Mutating an antibody Fv against a Paenibacillus NIPSNAP protein

The target, a NIPSNAP domain-containing protein from Paenibacillus: MCKVFVEYTIDQENRLTYLYYMQKIIKQTGLELFEGTDQPGLFIEIWSDVNYTDYESMKIERLNPIKGSVWESFEDMILGGLSKLHIWHFSNPHTE

The starting antibody Fv: VH: QVQLQQPGAELVMPGASVKLSCKASGYTFTDYSMHWVKQRPGEGLEWIGEIDPDNGLTNDNQKFKGKATLTVDKSSSTAYMQLSSLTSEDSAVYYCARERIFLGFFIYLDYWGQGTSVTVSS VL: DIQMTQSPSSLSASLGGKVTITCKASQDLNKRLAWYQHKPGKGPRLLIHYASHLQPGIPSRFSGSGSGRDYSFSISNLEPVDIATYYCLQFSPVGTFGAGTKLELK

Modelled complex:
């Protein structure tokens, strides 16, 4: 089992727009979205069953979205821009 | 089972309008965008545009601006495309197709209707 | 808008053989390409998404590969049911199909 975690902080003035946007993505993809209980505006996306090759493609897209990508606007919504978006791939510790 | 049902044929007069339907079943209609595609006899496939059924917003191929108007009826889970000012160039098969998104960024069309054949004759 | 150059426009091949169809994009797609089969009187059928991901229920004799601007689609062990026209498709956000490849069996 593999998971991808994506972490960033959303500028408070963009919070409602961001959540509306993410609601559509969640419905289509089934990703899970969480906000920090003690850290308002800190969000974590959890993507399940993403193999490492697909994770590499996802990382490229999230850090360098192309024109027309659903992620294109994230540069402006993330506090500090996309350089503050962090993405990791995790797998079961006993997969080998 | 996802199904997209389209009428088989429409015979229309030049200069008239026609409203094509695509009735969706087997999934939550408002969760997925609907696309429309044209194919003239002996020619390839051509993308017309898409509509988000949740908010009614469209993304259209500029070539079809003024020709095709996309709408939805949420209560009947039906997408519509109106073709206006019909000419012989509009004689074609028109498909609806459901959008999917892979990894949150890759758009593709997973289910298609069987198409409606529009014949424009005088 | 991205232009898609699909080659060849038609193919004739023997039962049991192998064919390869290509699509070249005017820009790097980063694998954002799907392949479709279209038979007369039916809606198109999705075969492969994201350049190489075979759809459930599609035989493994169908395959796709590629990166950047250059993408390939292959059918091995050709069967009579494979007679169709094949298309690539990408969105950017405007959707663009390749011109299609008509496959016939000898």

The site is largely helical. One stretch of the target presents Lys24, Lys27, Gln28 and Thr29. Another runs from Asp54 through Ser57 and Met58 to Glu61, then into a loop carrying Ile66, with Val50 and Trp71 nearby. Binder residues are marked HC (heavy chain) or LC (light chain), and numbering is sequential along each chain, with no antibody scheme applied. All structures and outcomes here are computed predictions, and none comes from an experiment.

Round 1 tries LC Pro93Asp on the starting design, our first reference. This CDR-L3 proline rests against target Gly68. Predicted affinity decreases. The variant has no reliable pose, so its contacts are unknown, but proline's rigidity may help shape the loop.

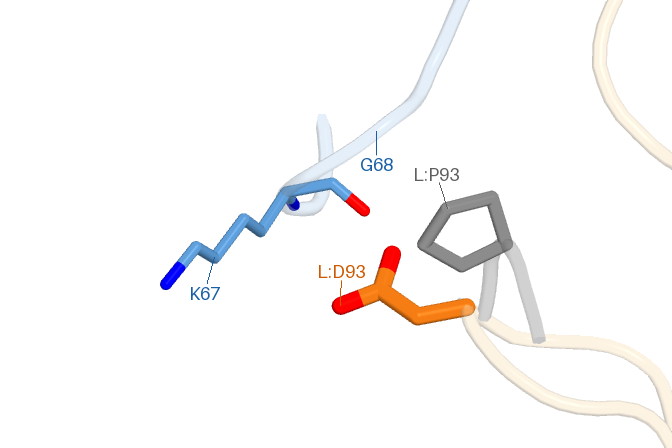
LC Pro93Asp beside target Lys67 and Gly68, with the old side chain gray, the new one orange and target residues blue. The close-ups each come from a single predicted structure, whose polar contacts are dashed; the text follows the consensus of the predictions, so the two can differ.

Round 2 pairs HC Ile101Leu with HC Phe105Arg in CDR-H3. The isoleucine contacts target Gln28, while the phenylalanine lies across target Ser57, Met58 and Glu61. The pair lowers predicted affinity and leaves the binding geometry uncertain. Losing an aromatic ring against methionine is a plausible cause, though neither mutation is tested alone.

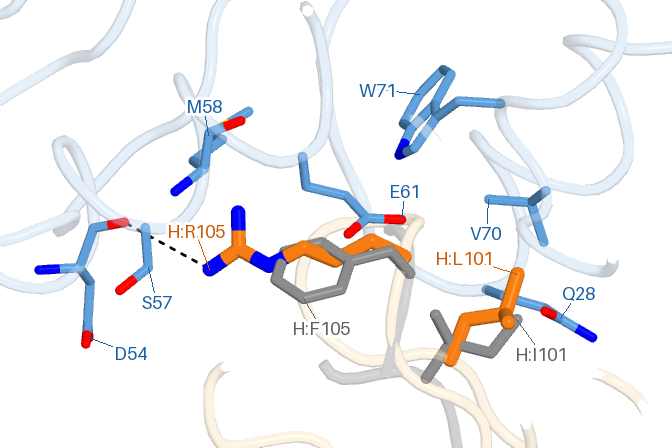
HC Ile101Leu and HC Phe105Arg, with target residues including Gln28, Ser57, Met58 and Glu61.

Round 3 combines HC Glu99Gly with HC Phe105Leu, replacing a glutamate that grazes target Gln28 and the same ring over Met58. Again predicted affinity decreases, and no dependable pose emerges. Leucine may cover too little surface, or glycine may loosen the loop.

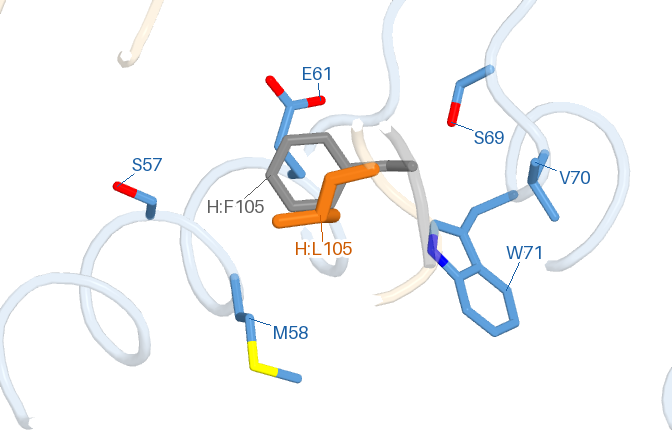
HC Phe105Leu near target Ser57, Met58, Glu61 and Trp71.

In round 4, LC Arg32Leu replaces a CDR-L1 arginine that forms a salt bridge with target Glu61 and leans on Ile66. The result is a decrease in predicted affinity. The variant cannot be placed with confidence, but leucine has no charge to offer the glutamate, which probably matters.

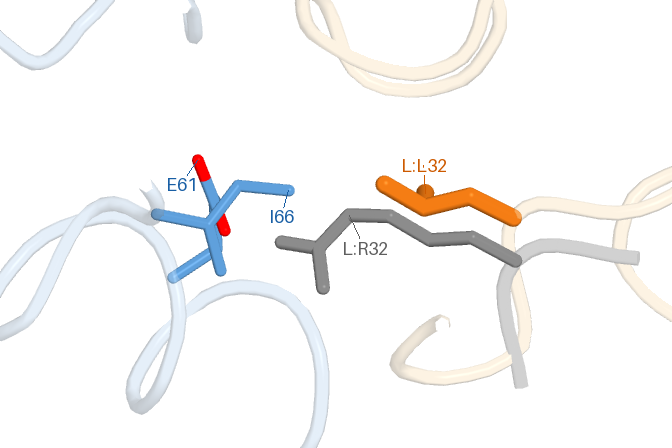
LC Arg32Leu with target Glu61 and Ile66.

Round 5 tests LC Tyr50Leu in CDR-L2, where the tyrosine presses against target Ser57 and hydrogen-bonds to it. Predicted affinity increases greatly, and this variant becomes the reference. The leucine only brushes target Asp54, but LC Asn30 now settles against target Ser57, hydrogen-bonding to its side chain and backbone. The bulky tyrosine may have held the light chain in a less favorable position. A residue can make respectable contacts and still cost the interface as a whole.

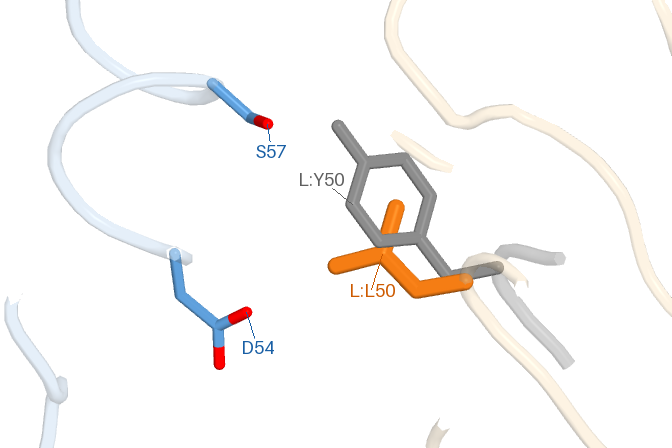
LC Tyr50Leu with target Asp54 and Ser57.

Round 6 makes HC Asp54Asn, at a CDR-H2 aspartate that forms a salt bridge with target Lys24. Predicted affinity decreases. The asparagine loses that bridge and merely skims target Tyr20. Since the two side chains are similar in size, charge is the likely difference.

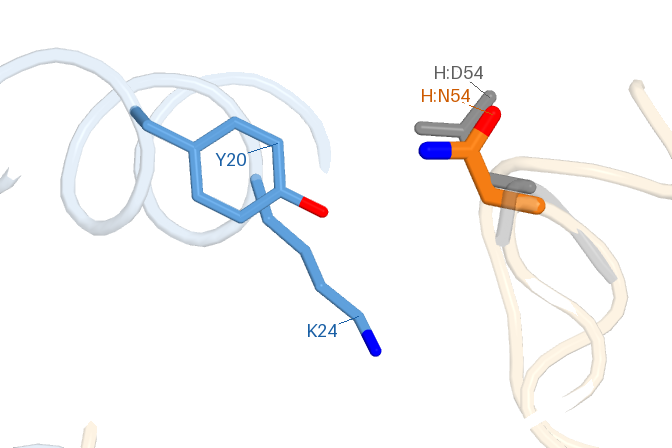
HC Asp54Asn with target Tyr20 and Lys24.

Round 7 joins HC Tyr32Asn to HC Gly104Asp. The tyrosine lies against target Gln28, and the glycine's backbone hydrogen-bonds to target Trp71. A large decrease in predicted affinity follows. The asparagine hydrogen-bonds to Gln28. The aspartate keeps the backbone bond, contacts target Trp47 and Trp71 and forms a salt bridge with Arg62, but it also approaches target Glu45. Meanwhile LC Asn30 loses its bond to the side chain of target Ser57. Crowding a carboxylate between tryptophans and another acid may outweigh the gains, although the lost tyrosine could contribute.

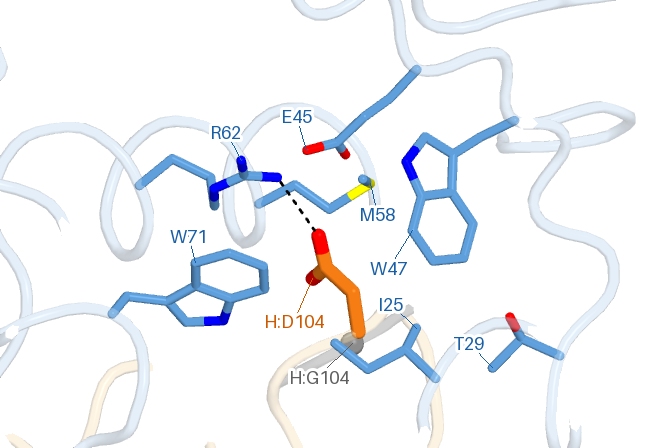
HC Gly104Asp among target residues including Glu45, Trp47, Arg62 and Trp71.

Round 8 introduces HC Ser33Ile and LC Ser92Leu. The first serine has no consistent target contact, and the second just reaches target Ile66. Together the mutations decrease predicted affinity. The isoleucine still finds no partner, while the leucine sits more fully against Ile66, so the contacts do not explain the loss.

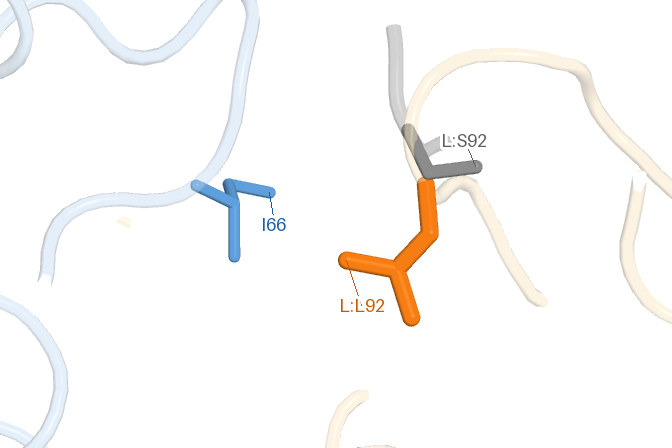
LC Ser92Leu beside target Ile66.

Round 9 tries HC Glu99Ala, at a position with no persistent target contact in the current reference. Predicted affinity decreases sharply, and the pose becomes uncertain. The glutamate may support the shape of CDR-H3 from within the antibody, which would also fit the glycine variant in round 3.

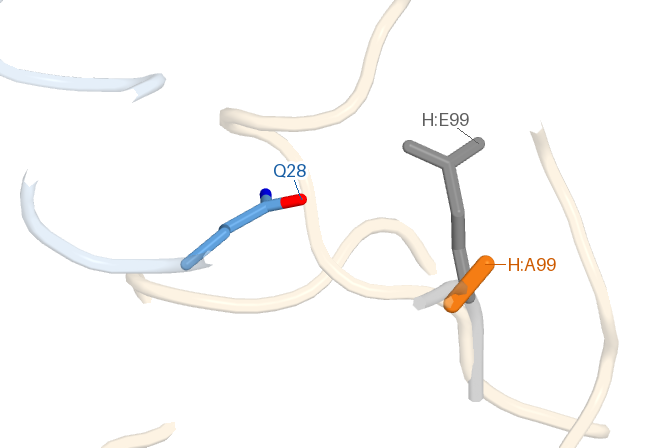
HC Glu99Ala laid onto the reference pose, near target Gln28.

Round 10 combines the reversion LC Leu50Tyr with LC Ser92Asn. The outgoing residues lightly touch target Asp54 and Ile66, respectively. Predicted affinity falls far below that of the reference. Tyrosine regains its hold on target Ser57, LC Asn30 loses its own, and LC Asn92 grazes target Lys67. This mirrors round 5 and points to the tyrosine, without clearing the asparagine.

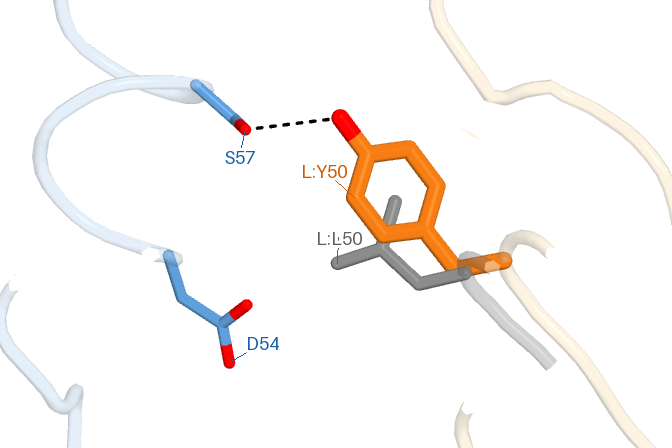
LC Leu50Tyr with target Asp54 and Ser57.

Round 11 brings together HC Ile101Leu and LC Asn30Arg. In the reference, the isoleucine only skims target Gln28 and Thr29, while the asparagine bonds to target Ser57 and rests on Ile60. Predicted affinity increases, and both mutations join LC Leu50 in the new reference. HC Leu101 fits more closely against Gln28 and Thr29. LC Arg30 gives up Ser57 but keeps Ile60, adding a salt bridge to target Glu61 and a hydrogen bond to the backbone of target Asn64. Better packing, a long cation reaching an acid, or both could account for the gain.

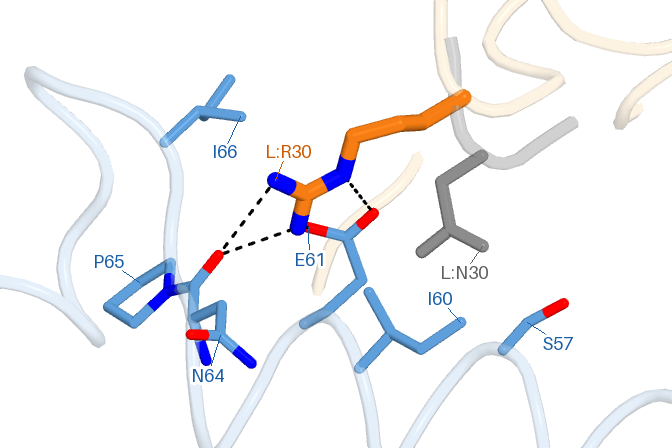
LC Asn30Arg with target residues including Ser57, Ile60, Glu61 and Asn64.

In round 12, HC Phe102Trp enlarges a ring that makes glancing contact with target Asp54. Predicted affinity decreases greatly. Both the tryptophan and LC His53 now press against that aspartate, so lost contact is no explanation. Perhaps the larger ring screens the acid from water or strains the loop.

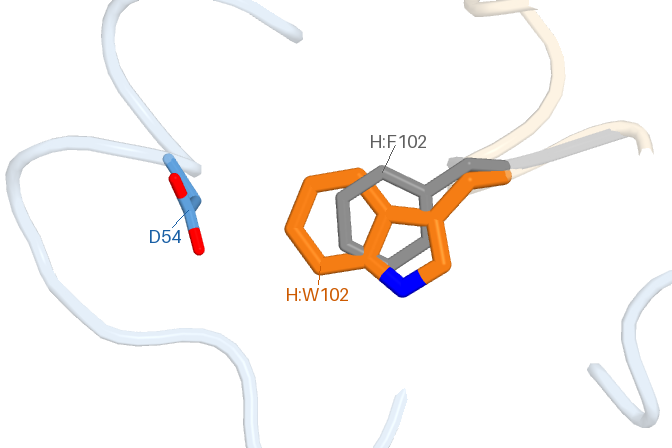
HC Phe102Trp beside target Asp54.

Round 13 pairs HC Phe106Pro with LC Leu50Tyr. The phenylalanine has no stable target contact, and the leucine brushes target Asp54. The outcome is a large decrease in predicted affinity. Tyrosine returns to target Ser57, proline just reaches target Val70, and HC Leu103 gains contact with target Trp47. The tyrosine is again suspect, though proline could also distort CDR-H3.

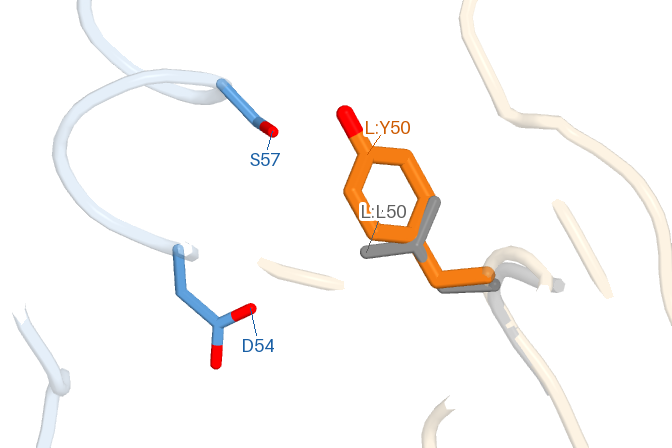
LC Leu50Tyr near target Asp54 and Ser57.

Round 14 tests HC Asp31Leu with HC Phe105Arg. The CDR-H1 aspartate lies against target Lys27 in a salt bridge, and its backbone hydrogen-bonds to Gln28. The phenylalanine still covers target Ser57, Met58 and Glu61. Predicted affinity drops steeply, with no trustworthy pose to inspect. Removing either the charge pair or the aromatic packing could be responsible.

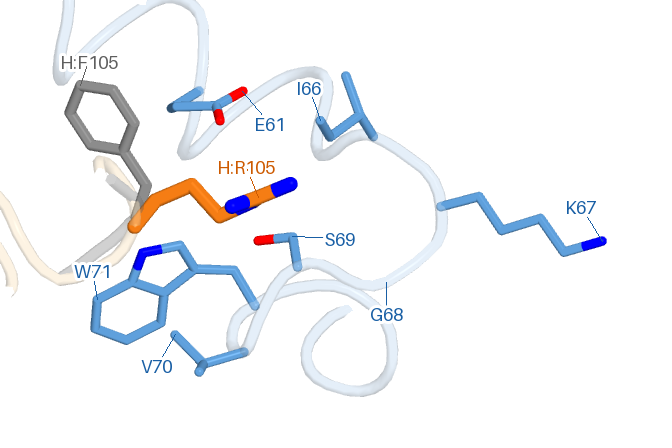
HC Phe105Arg with target Glu61 and the stretch from Ile66 to Trp71.

Round 15 makes LC Val94Gln, at a CDR-L3 position that does not steadily engage the target. Predicted affinity is essentially unchanged, and the reference keeps its valine. Glutamine finds no lasting contact either, which probably explains the tolerance.

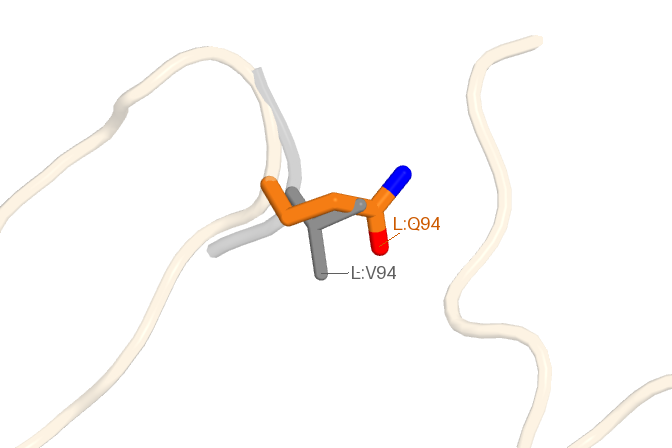
LC Val94Gln, with no target residue close enough to draw.

The best design is the round 11 reference, carrying LC Tyr50Leu, LC Asn30Arg and HC Ile101Leu. Its predicted affinity is far above that of the start, and its interface is modelled with moderate confidence.

Its sequence: VH: QVQLQQPGAELVMPGASVKLSCKASGYTFTDYSMHWVKQRPGEGLEWIGEIDPDNGLTNDNQKFKGKATLTVDKSSSTAYMQLSSLTSEDSAVYYCARERLFLGFFIYLDYWGQGTSVTVSS VL: DIQMTQSPSSLSASLGGKVTITCKASQDLRKRLAWYQHKPGKGPRLLIHLASHLQPGIPSRFSGSGSGRDYSFSISNLEPVDIATYYCLQFSPVGTFGAGTKLELK

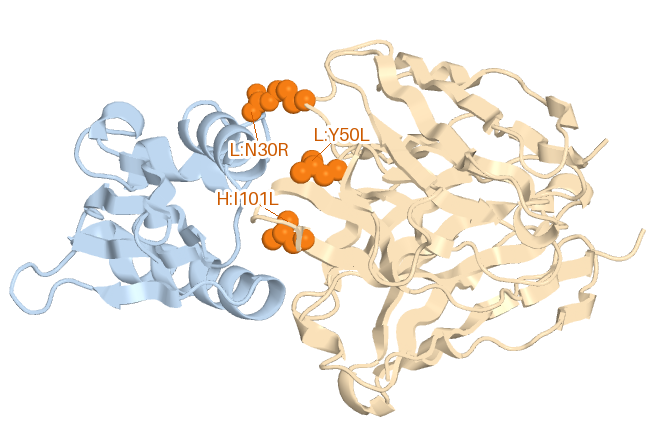
The whole final complex, with the target pale blue, the binder pale orange and side chains that differ from the start as orange spheres.

Against this target, the predictions favor a hydrophobic CDR-H3 flanked by complementary charges. HC Leu101 meets target Gln28 and Thr29, HC Leu103 covers target Val50, Asp54 and Met58, and aromatic HC Phe105 spans target Ser57, Met58 and Glu61. Small HC Gly104 offers its backbone to target Trp71. On one flank, aspartates at HC 31, 52 and 54 suit target Lys27 and Lys24. On the other, arginines at LC 30 and 32 suit target Glu61, while LC His53 hydrogen-bonds to target Asp54.

The clearest gain comes from leucine in place of tyrosine at LC 50. The predictions also favor keeping HC Glu99 and LC Pro93, despite their limited contact. They argue against neutralizing HC Asp54 or LC Arg32 and against tryptophan at HC 102. Less directly, since the evidence comes from paired mutations, they discourage an acid at HC 104 and arginine or leucine at HC 105.